Mutations in a minibinder against a DUF4186 domain-containing protein

The target was a DUF4186 domain-containing protein from Actinomycetes.

Target sequence: MAGENGRRAPDALDRRLDALARQPFRARFHLRGPERATAALKGPATLRWHAYDLVTARLAAAEPRNDGKQTPYRGHPVFVAQHATATCCRGCLERWHHIPKGRELTRAELVYVVDVICRWIERETAGGAGGGPARHG

Starting binder sequence: QENFSNEAVDFVYFFYKETGAKFDEEAKEKLYFKLLKAYVKYKGLGLSDEEIKELLKIFEKKAK

This is the structural model for those sequences.
């Protein structure tokens, strides 16, 4: 049964995102200010393309340059999403998504990572204004 | 903002990664939308993803 307001029923990816958000560090990330504006302006298809571009360039290699410092905290909605979803470095992908480091991401793994990022952005933009103020660490 | 499906975006992204096409930022956006529109058109005509891939390879070669 579809939920009220036409929302699709939660699937396995939504349950994964809920689980990640129980981590206090992940729960602090929200789309606000320039990143929220960019997400609204670009729309889901363009953001998905950007996610593919950014993940391929920065994370897909077996041993990405500067892993662990690759993903900025700000500057693009995809970057914020990556920190919120533990898709920000190969260590996080291995620990939280069970994607082994030390080899190039497969096509299926790349699609999965992009799905995670885009679903988080979708959920952020569907909920209206964000919660409390951004935190700086 | 266009209402392209995830399937269309995925198809086009992997099509161009596999061809090794070079993108500067301005040309990338224009080409990306042209390919998305072509994909949607051919799906609407009943072509399979494999048939569409072959057609796009032909047009890419002629466009160069």
């Amino acid at each position: 049964m579809a939920g009220e307001n036409g929302r699709r029923a939660p699937d396995a990816l939504d349950r994964r995102l809920d689980a990640l958000a129980r981590q206090p560090f992940r729960a602090r990330f929200h789309l606000r200010g320039p990143e929220r504006a960019t997400a609204a302006l670009k729309g889901p298809a363009t953001l998905r393309w950007h996610a593919y571009d950014l993940v391929t360039a920065r994370l897909a290699a077996a041993e990405p340059r500067n892993d662990g410092k690759q993903t900025p905290y700000r500057g693009h909605p995809v970057f914020v999403a990556q920190h919120a979803t533990a898709t920000c470095c190969r260590g996080c992908l291995e620990r939280w998504h069970h994607i082994p480091k030390g080899r190039e991401l497969t096509r299926a793994e790349l699609v999965y990572v992009v799905d995670v990022i885009c679903r988080w952005i979708e959920r952020e933009t569907a909920g209206g204004a964000g919660g409390g103020p951004a935190r700086h660490g | 903002q266009e209402n392209f499906s995830n399937e269309a975006v995925d198809f086009v992204y992997f099509f161009y990664k596999e061809t090794g096409a070079k993108f500067d930022e301005e040309a990338k956006e224009k080409l990306y939308f042209k390919l998305l529109k072509a994909y949607v058109k051919y799906k609407g005509l009943g072509l399979s993803d494999e048939e569409i891939k072959e057609l796009l390879k032909i047009f890419e070669k002629k466009a160069k």

All structures and binding effects described here were computed, and none were measured.

The first variant combined Asn6Ala and Val9Phe in the binder's first helix and ranked far worse than the starting design, the initial reference. Asn6 had rested against target Arg48, and Val9 against target Ala45, Arg48 and Trp49. The variant could not be placed reliably on the target, so there were no new contacts to interpret, and neither mutation could be blamed alone.

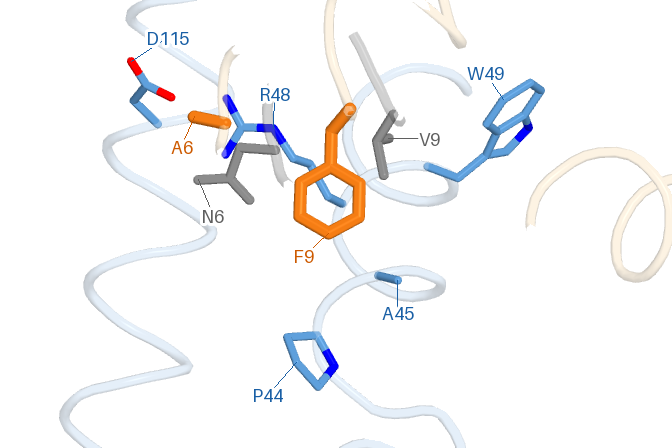
Asn6Ala and Val9Phe, with old side chains in gray, new ones in orange, and target residues including Ala45, Arg48 and Trp49 in blue. Throughout, dashed lines are the polar contacts of just the one model drawn; the text goes by what most predictions agree on, which may be fewer bonds.

Tyr13Trp, also in the first helix, was predicted to be tolerated. The tyrosine had packed against target Trp49 and Tyr52 and hydrogen-bonded to Thr56. The larger tryptophan touched all three, reached target Leu110 and formed a hydrogen bond with Asp53 instead. This wider coverage brought no clear advantage, and the reference stayed.

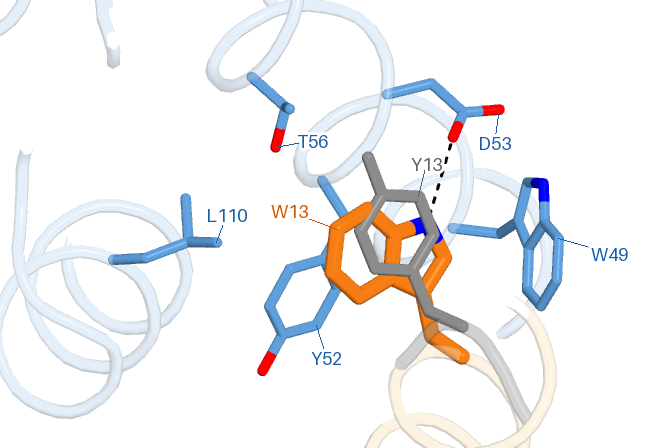
Tyr13Trp among target Trp49, Tyr52, Asp53, Thr56 and Leu110.

Together, Phe4Tyr and Asn6Gln were predicted to impair binding. Binder position 4, in the opening loop, lay against target Ala45 with either ring. Gln6 kept the contact with target Arg48 and added a hydrogen bond to target Asp115. These contacts did not explain the decline.

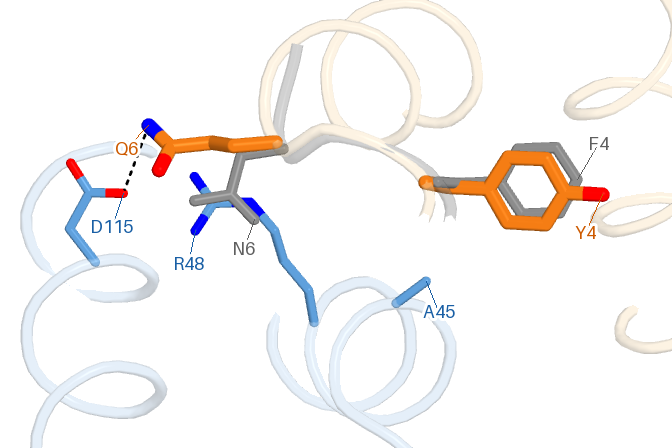
Phe4Tyr and Asn6Gln with target Ala45, Arg48 and Asp115.

Glu18Gln left the ranking about where it was. Removing this charge from the first helix broke a salt bridge with target Arg107, and the glutamine found no lasting partner. The bridge therefore seemed to contribute little, as is common for ion pairs exposed to water.

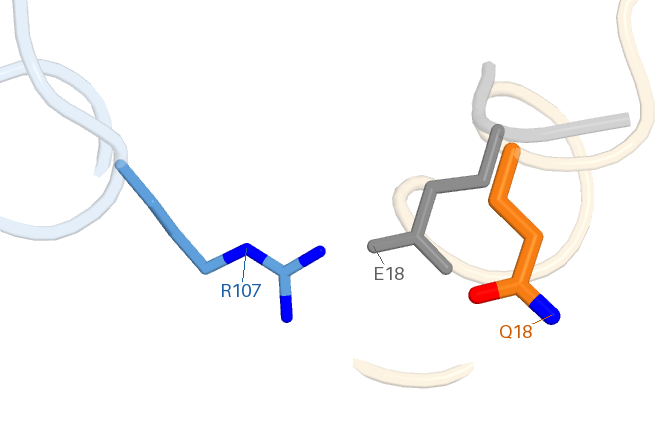
Glu18Gln with target Arg107.

In the binder's second helix, Tyr32Met was predicted to improve binding. The tyrosine had hydrogen-bonded to the backbone of target Ala45 and leaned on Trp49. Methionine gave up that bond and settled against target Thr46 and Trp49, while binder Tyr13 gained contact with target Asp53. A flexible nonpolar chain may have fitted this part of the target helix more easily than a rigid ring. This variant became the reference.

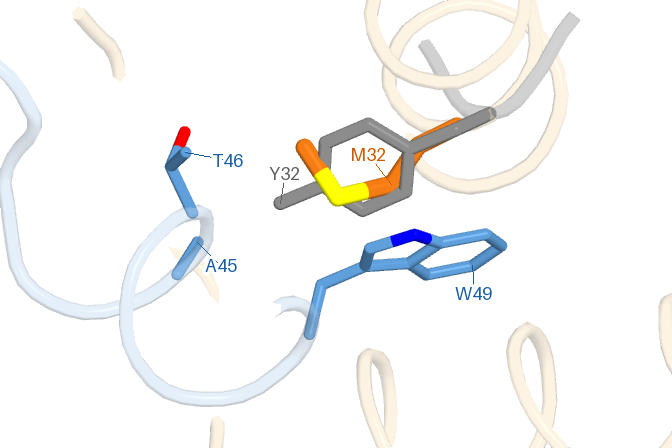
Tyr32Met beside target Ala45, Thr46 and Trp49.

Asp10Trp, in the first helix, was predicted to be severely damaging. The aspartate had formed a salt bridge with target Arg48 and both touched and hydrogen-bonded to target Tyr52. Tryptophan retained only the packing against Tyr52. New contacts nearby, including hydrogen bonds from binder Asn6 to target Arg48 and binder Tyr13 to target Asp53, did not compensate. The bulky indole apparently offered too little in return for the polar interactions it removed.

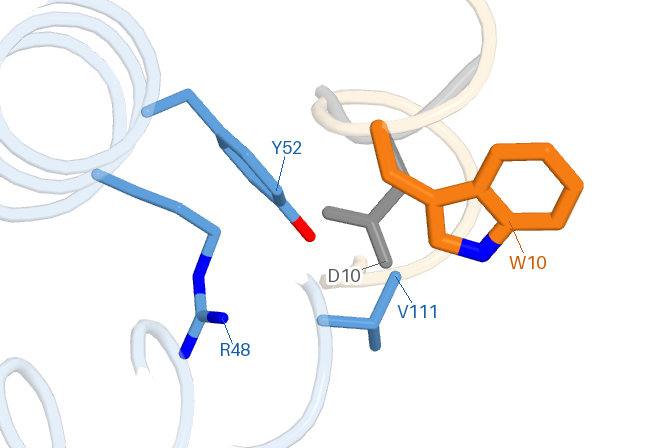
Asp10Trp with target Arg48, Tyr52 and Val111.

Met32Leu ranked level with the reference. The branched leucine still met target Trp49 but no longer reached Thr46, and binder Tyr13 lost its contact with target Asp53. Aliphatic packing against Trp49 may thus have mattered more than either lost contact. Methionine was kept.

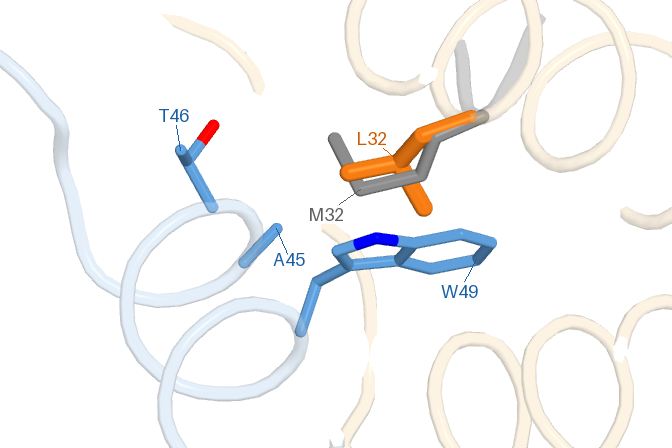
Met32Leu beside target Ala45, Thr46 and Trp49.

One turn further along the second helix, Leu36Lys was predicted to diminish binding. The leucine had only grazed target Ala45, and lysine made no persistent contact. Elsewhere, binder Phe4 came off target Ala45 and binder Met32 off target Thr46, although binder Glu25 also moved away from the like-charged target Asp53. Introducing a charge here may have unsettled the surrounding nonpolar packing.

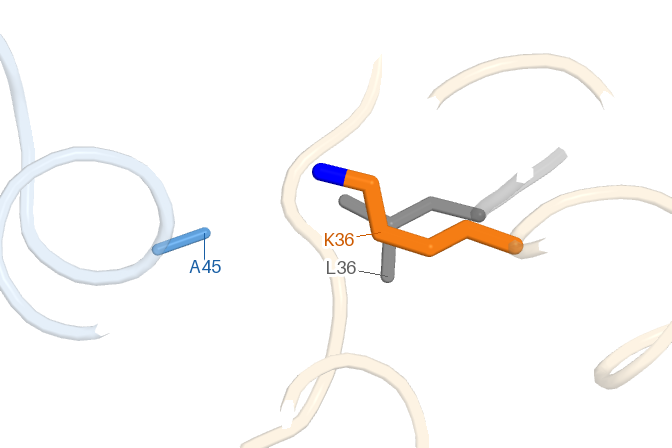
Leu36Lys with target Ala45.

A variant carrying Phe14Lys and Tyr16Trp, both in the first helix, ranked far worse. Phe14 had covered a patch formed by target Tyr52, Arg107, Leu110 and Val111, whereas lysine touched only Arg107, bringing positive charges together. Binder position 16 stayed against target Trp49, and binder Tyr13 exchanged its hydrogen bond with target Thr56 for one with Asp53. Lost packing, repulsion and the larger ring at 16 were all possible causes that this pair could not separate.

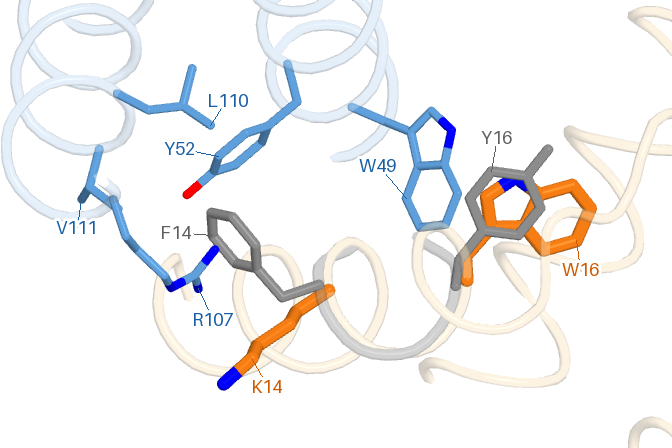
Phe14Lys and Tyr16Trp with target Trp49, Tyr52, Arg107, Leu110 and Val111.

Pairing Tyr13Trp with Leu47Lys was predicted to be advantageous, and both were carried forward. Trp13 again spread across target Trp49, Tyr52, Thr56 and Leu110, with a hydrogen bond to Asp53 replacing the tyrosine's bonds to Thr56 and the Tyr52 backbone. Binder position 47, in a loop, had no stable contact with the target before or after. Since Tyr13Trp alone had been neutral in the starting design, the gain could have come from the loop lysine, the pairing, or tryptophan working better alongside Met32.

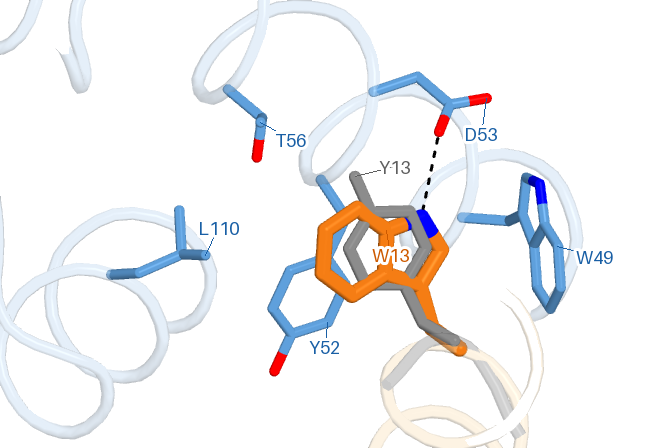
Tyr13Trp against target Trp49, Tyr52, Asp53, Thr56 and Leu110.

Asp10Phe was predicted to be tolerated and was not adopted. Like tryptophan, phenylalanine gave up the salt bridge to target Arg48 and the hydrogen bond to Tyr52, but it packed against Arg107 and Val111 as well as Tyr52. Among other shifts, binder Phe14 lost target Tyr52 and Leu110, while binder Asn6 and Glu29 gained hydrogen bonds to target Arg48 and Thr46, respectively. The aspartate's polar contacts appeared replaceable when a ring fitted the neighboring patch.

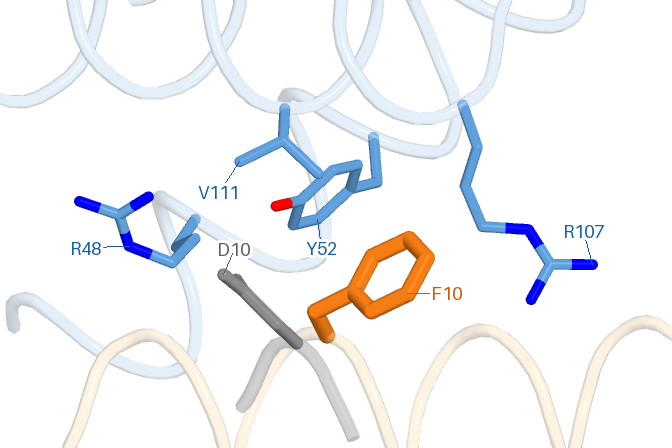
Asp10Phe with target Arg48, Tyr52, Arg107 and Val111.

Trp13Arg was predicted to impair binding sharply. Arginine stayed against target Trp49 and Tyr52 and formed a salt bridge with Asp53, but it lost Thr56 and Leu110. Binder Asp10 also came near the similarly charged target Asp115. The site seemed to prefer a broad aromatic face, for which a complementary charge was a poor substitute.

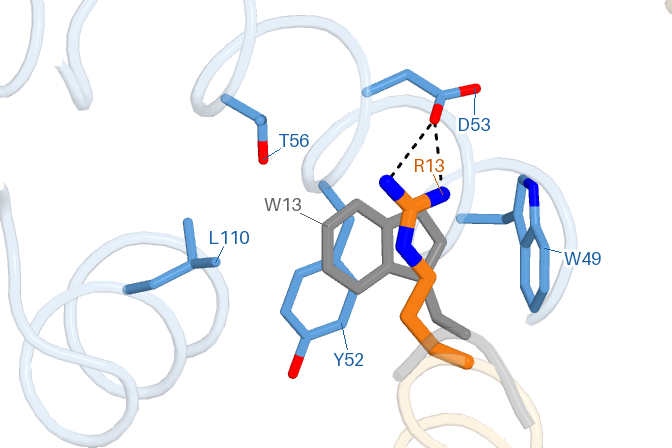
Trp13Arg among target Trp49, Tyr52, Asp53, Thr56 and Leu110.

At the binder's N-terminus, Gln1Ser made no appreciable difference to the ranking. Neither residue engaged the target consistently, as might be expected for a polar side chain at a loose chain end.

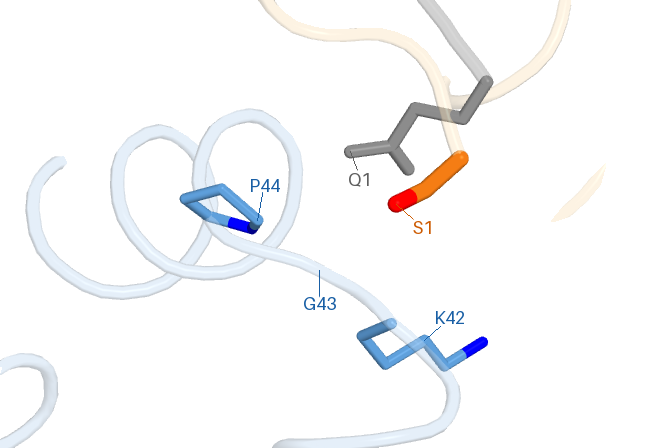
Gln1Ser with target Lys42, Gly43 and Pro44.

The combination of Val12Ser and Trp13Lys was predicted to be highly damaging. In the reference, both first-helix residues had pressed against target Trp49, with Trp13 extending to Tyr52, Asp53, Thr56 and Leu110. No dependable bound arrangement emerged for the variant. Stripping adjacent nonpolar side chains from the middle of the interface was a plausible cause, consistent with Trp13Arg, though each mutation's share was unknown.

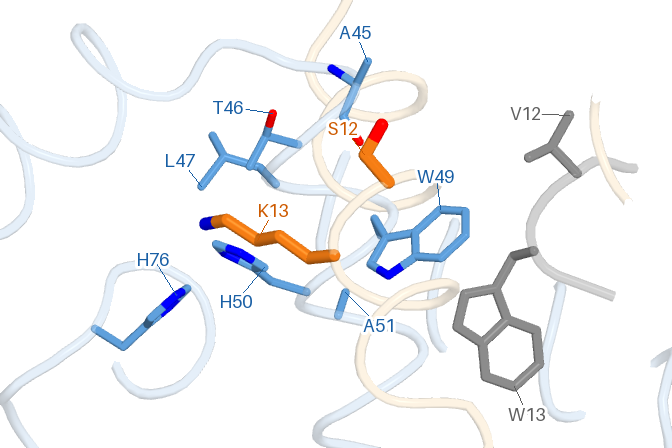
Val12Ser and Trp13Lys laid onto the reference's pose, near target residues including Ala45, Thr46, Trp49 and His50.

Glu60Val, in the binder's third helix, was predicted to boost binding and became part of the reference. Neither glutamate nor valine held any contact with the target, so the interface did not explain the gain. An indirect effect on the binder's own packing or net charge was possible.

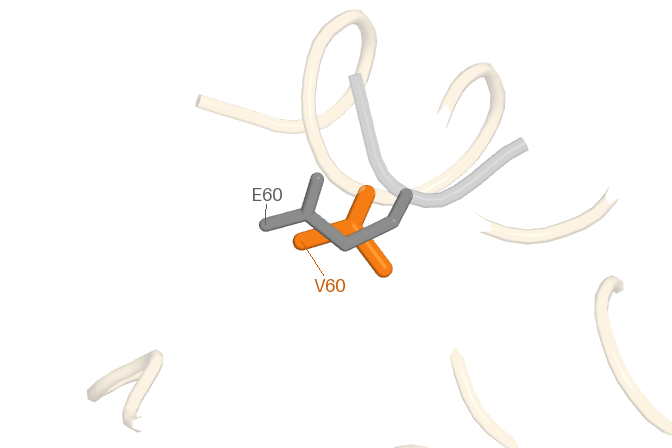
Glu60Val, with no target residue close enough to be drawn.

On its own, Val9Phe ranked about the same as the reference, which kept its valine. The ring preserved contacts with target Ala45 and Arg48 and reached Pro44, and the residue's backbone hydrogen-bonded to target Trp49. Binder Phe33 moved onto target Ala45 and Trp49, while binder Tyr16 and Lys28 came off Trp49, so gains and losses may have balanced. This cast suspicion on Asn6Ala or the pairing in the first variant, although the binder had since changed elsewhere.

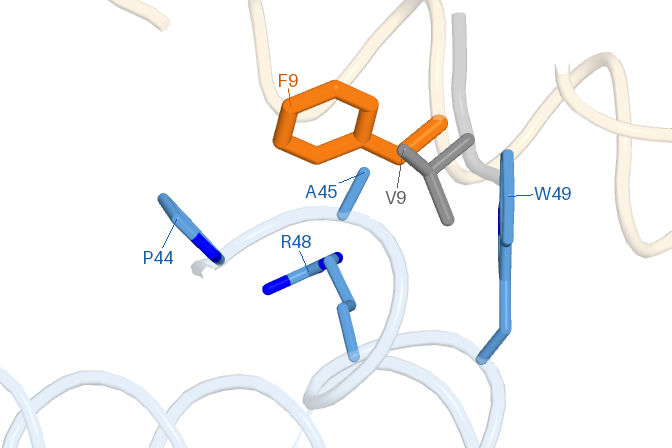
Val9Phe beside target Pro44, Ala45, Arg48 and Trp49.

Asn6Asp with Phe14Lys was predicted to be tolerated, leaving the reference unchanged. Asp6 added a salt bridge to its contact with target Arg48, though it also sat near the negative target Asp115. Lys14 again touched only target Arg107. The new bridge may have offset the lost packing, or Phe14 may simply have been dispensable in this background.

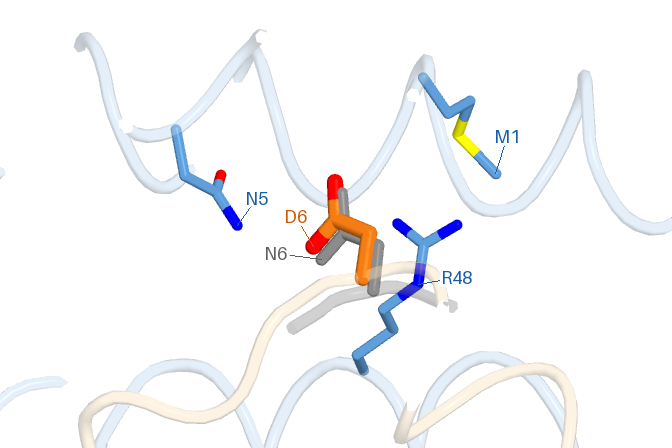
Asn6Asp with target Met1, Asn5 and Arg48.

Phe14Leu ranked neither better nor worse and was not kept. Leucine retained target Arg107 but lost Tyr52, Leu110 and Val111, and binder Lys28 slipped off target Trp49. This supported the idea that Phe14 contributed less than its broad contacts suggested, perhaps because binder Trp13 also covered target Tyr52 and Leu110.

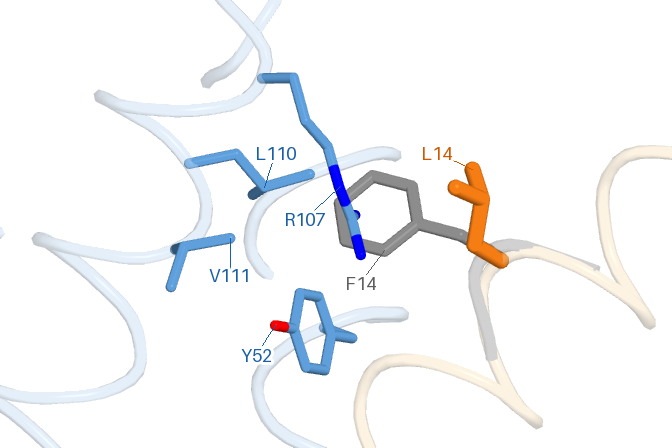
Phe14Leu with target Tyr52, Arg107, Leu110 and Val111.

The best design overall carried Tyr13Trp, Tyr32Met, Leu47Lys and Glu60Val. It ranked far better than the starting design, and its interface was predicted with confidence.

Final binder sequence: QENFSNEAVDFVWFFYKETGAKFDEEAKEKLMFKLLKAYVKYKGLGKSDEEIKELLKIFVKKAK

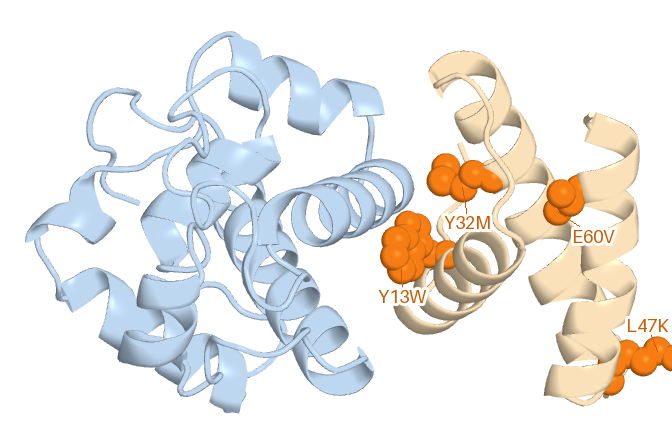
The whole final complex, with the target in pale blue, the binder in pale orange and side chains that differ from the start as orange spheres.

Overall, the predictions favored a binder whose first two helices covered the target helix from Ala45 to Thr56 and surrounded Trp49. At binder position 13 they favored an aromatic side chain able to hydrogen-bond, either tryptophan or tyrosine, and at 32 an aliphatic one, methionine or leucine. Binder Val12, Tyr16 and Lys28 completed the packing around target Trp49, with Lys28 also pairing with Asp53, though none was varied alone. Binder position 10 accepted aspartate facing target Arg48 and Tyr52, or phenylalanine reaching toward Val111. Position 9 accepted valine or phenylalanine, position 14 phenylalanine or leucine, and the charge at 18 was optional. Away from the interface, valine was preferred to glutamate at 60 for reasons that remained unclear.

The predictions disfavored tryptophan at binder position 10, arginine at 13 and lysine at 36. They also disfavored the pairs Asn6Ala with Val9Phe, Phe4Tyr with Asn6Gln, Phe14Lys with Tyr16Trp, and Val12Ser with Trp13Lys. In the middle of this interface, they favored keeping aromatic and nonpolar packing over trading it for an added salt bridge.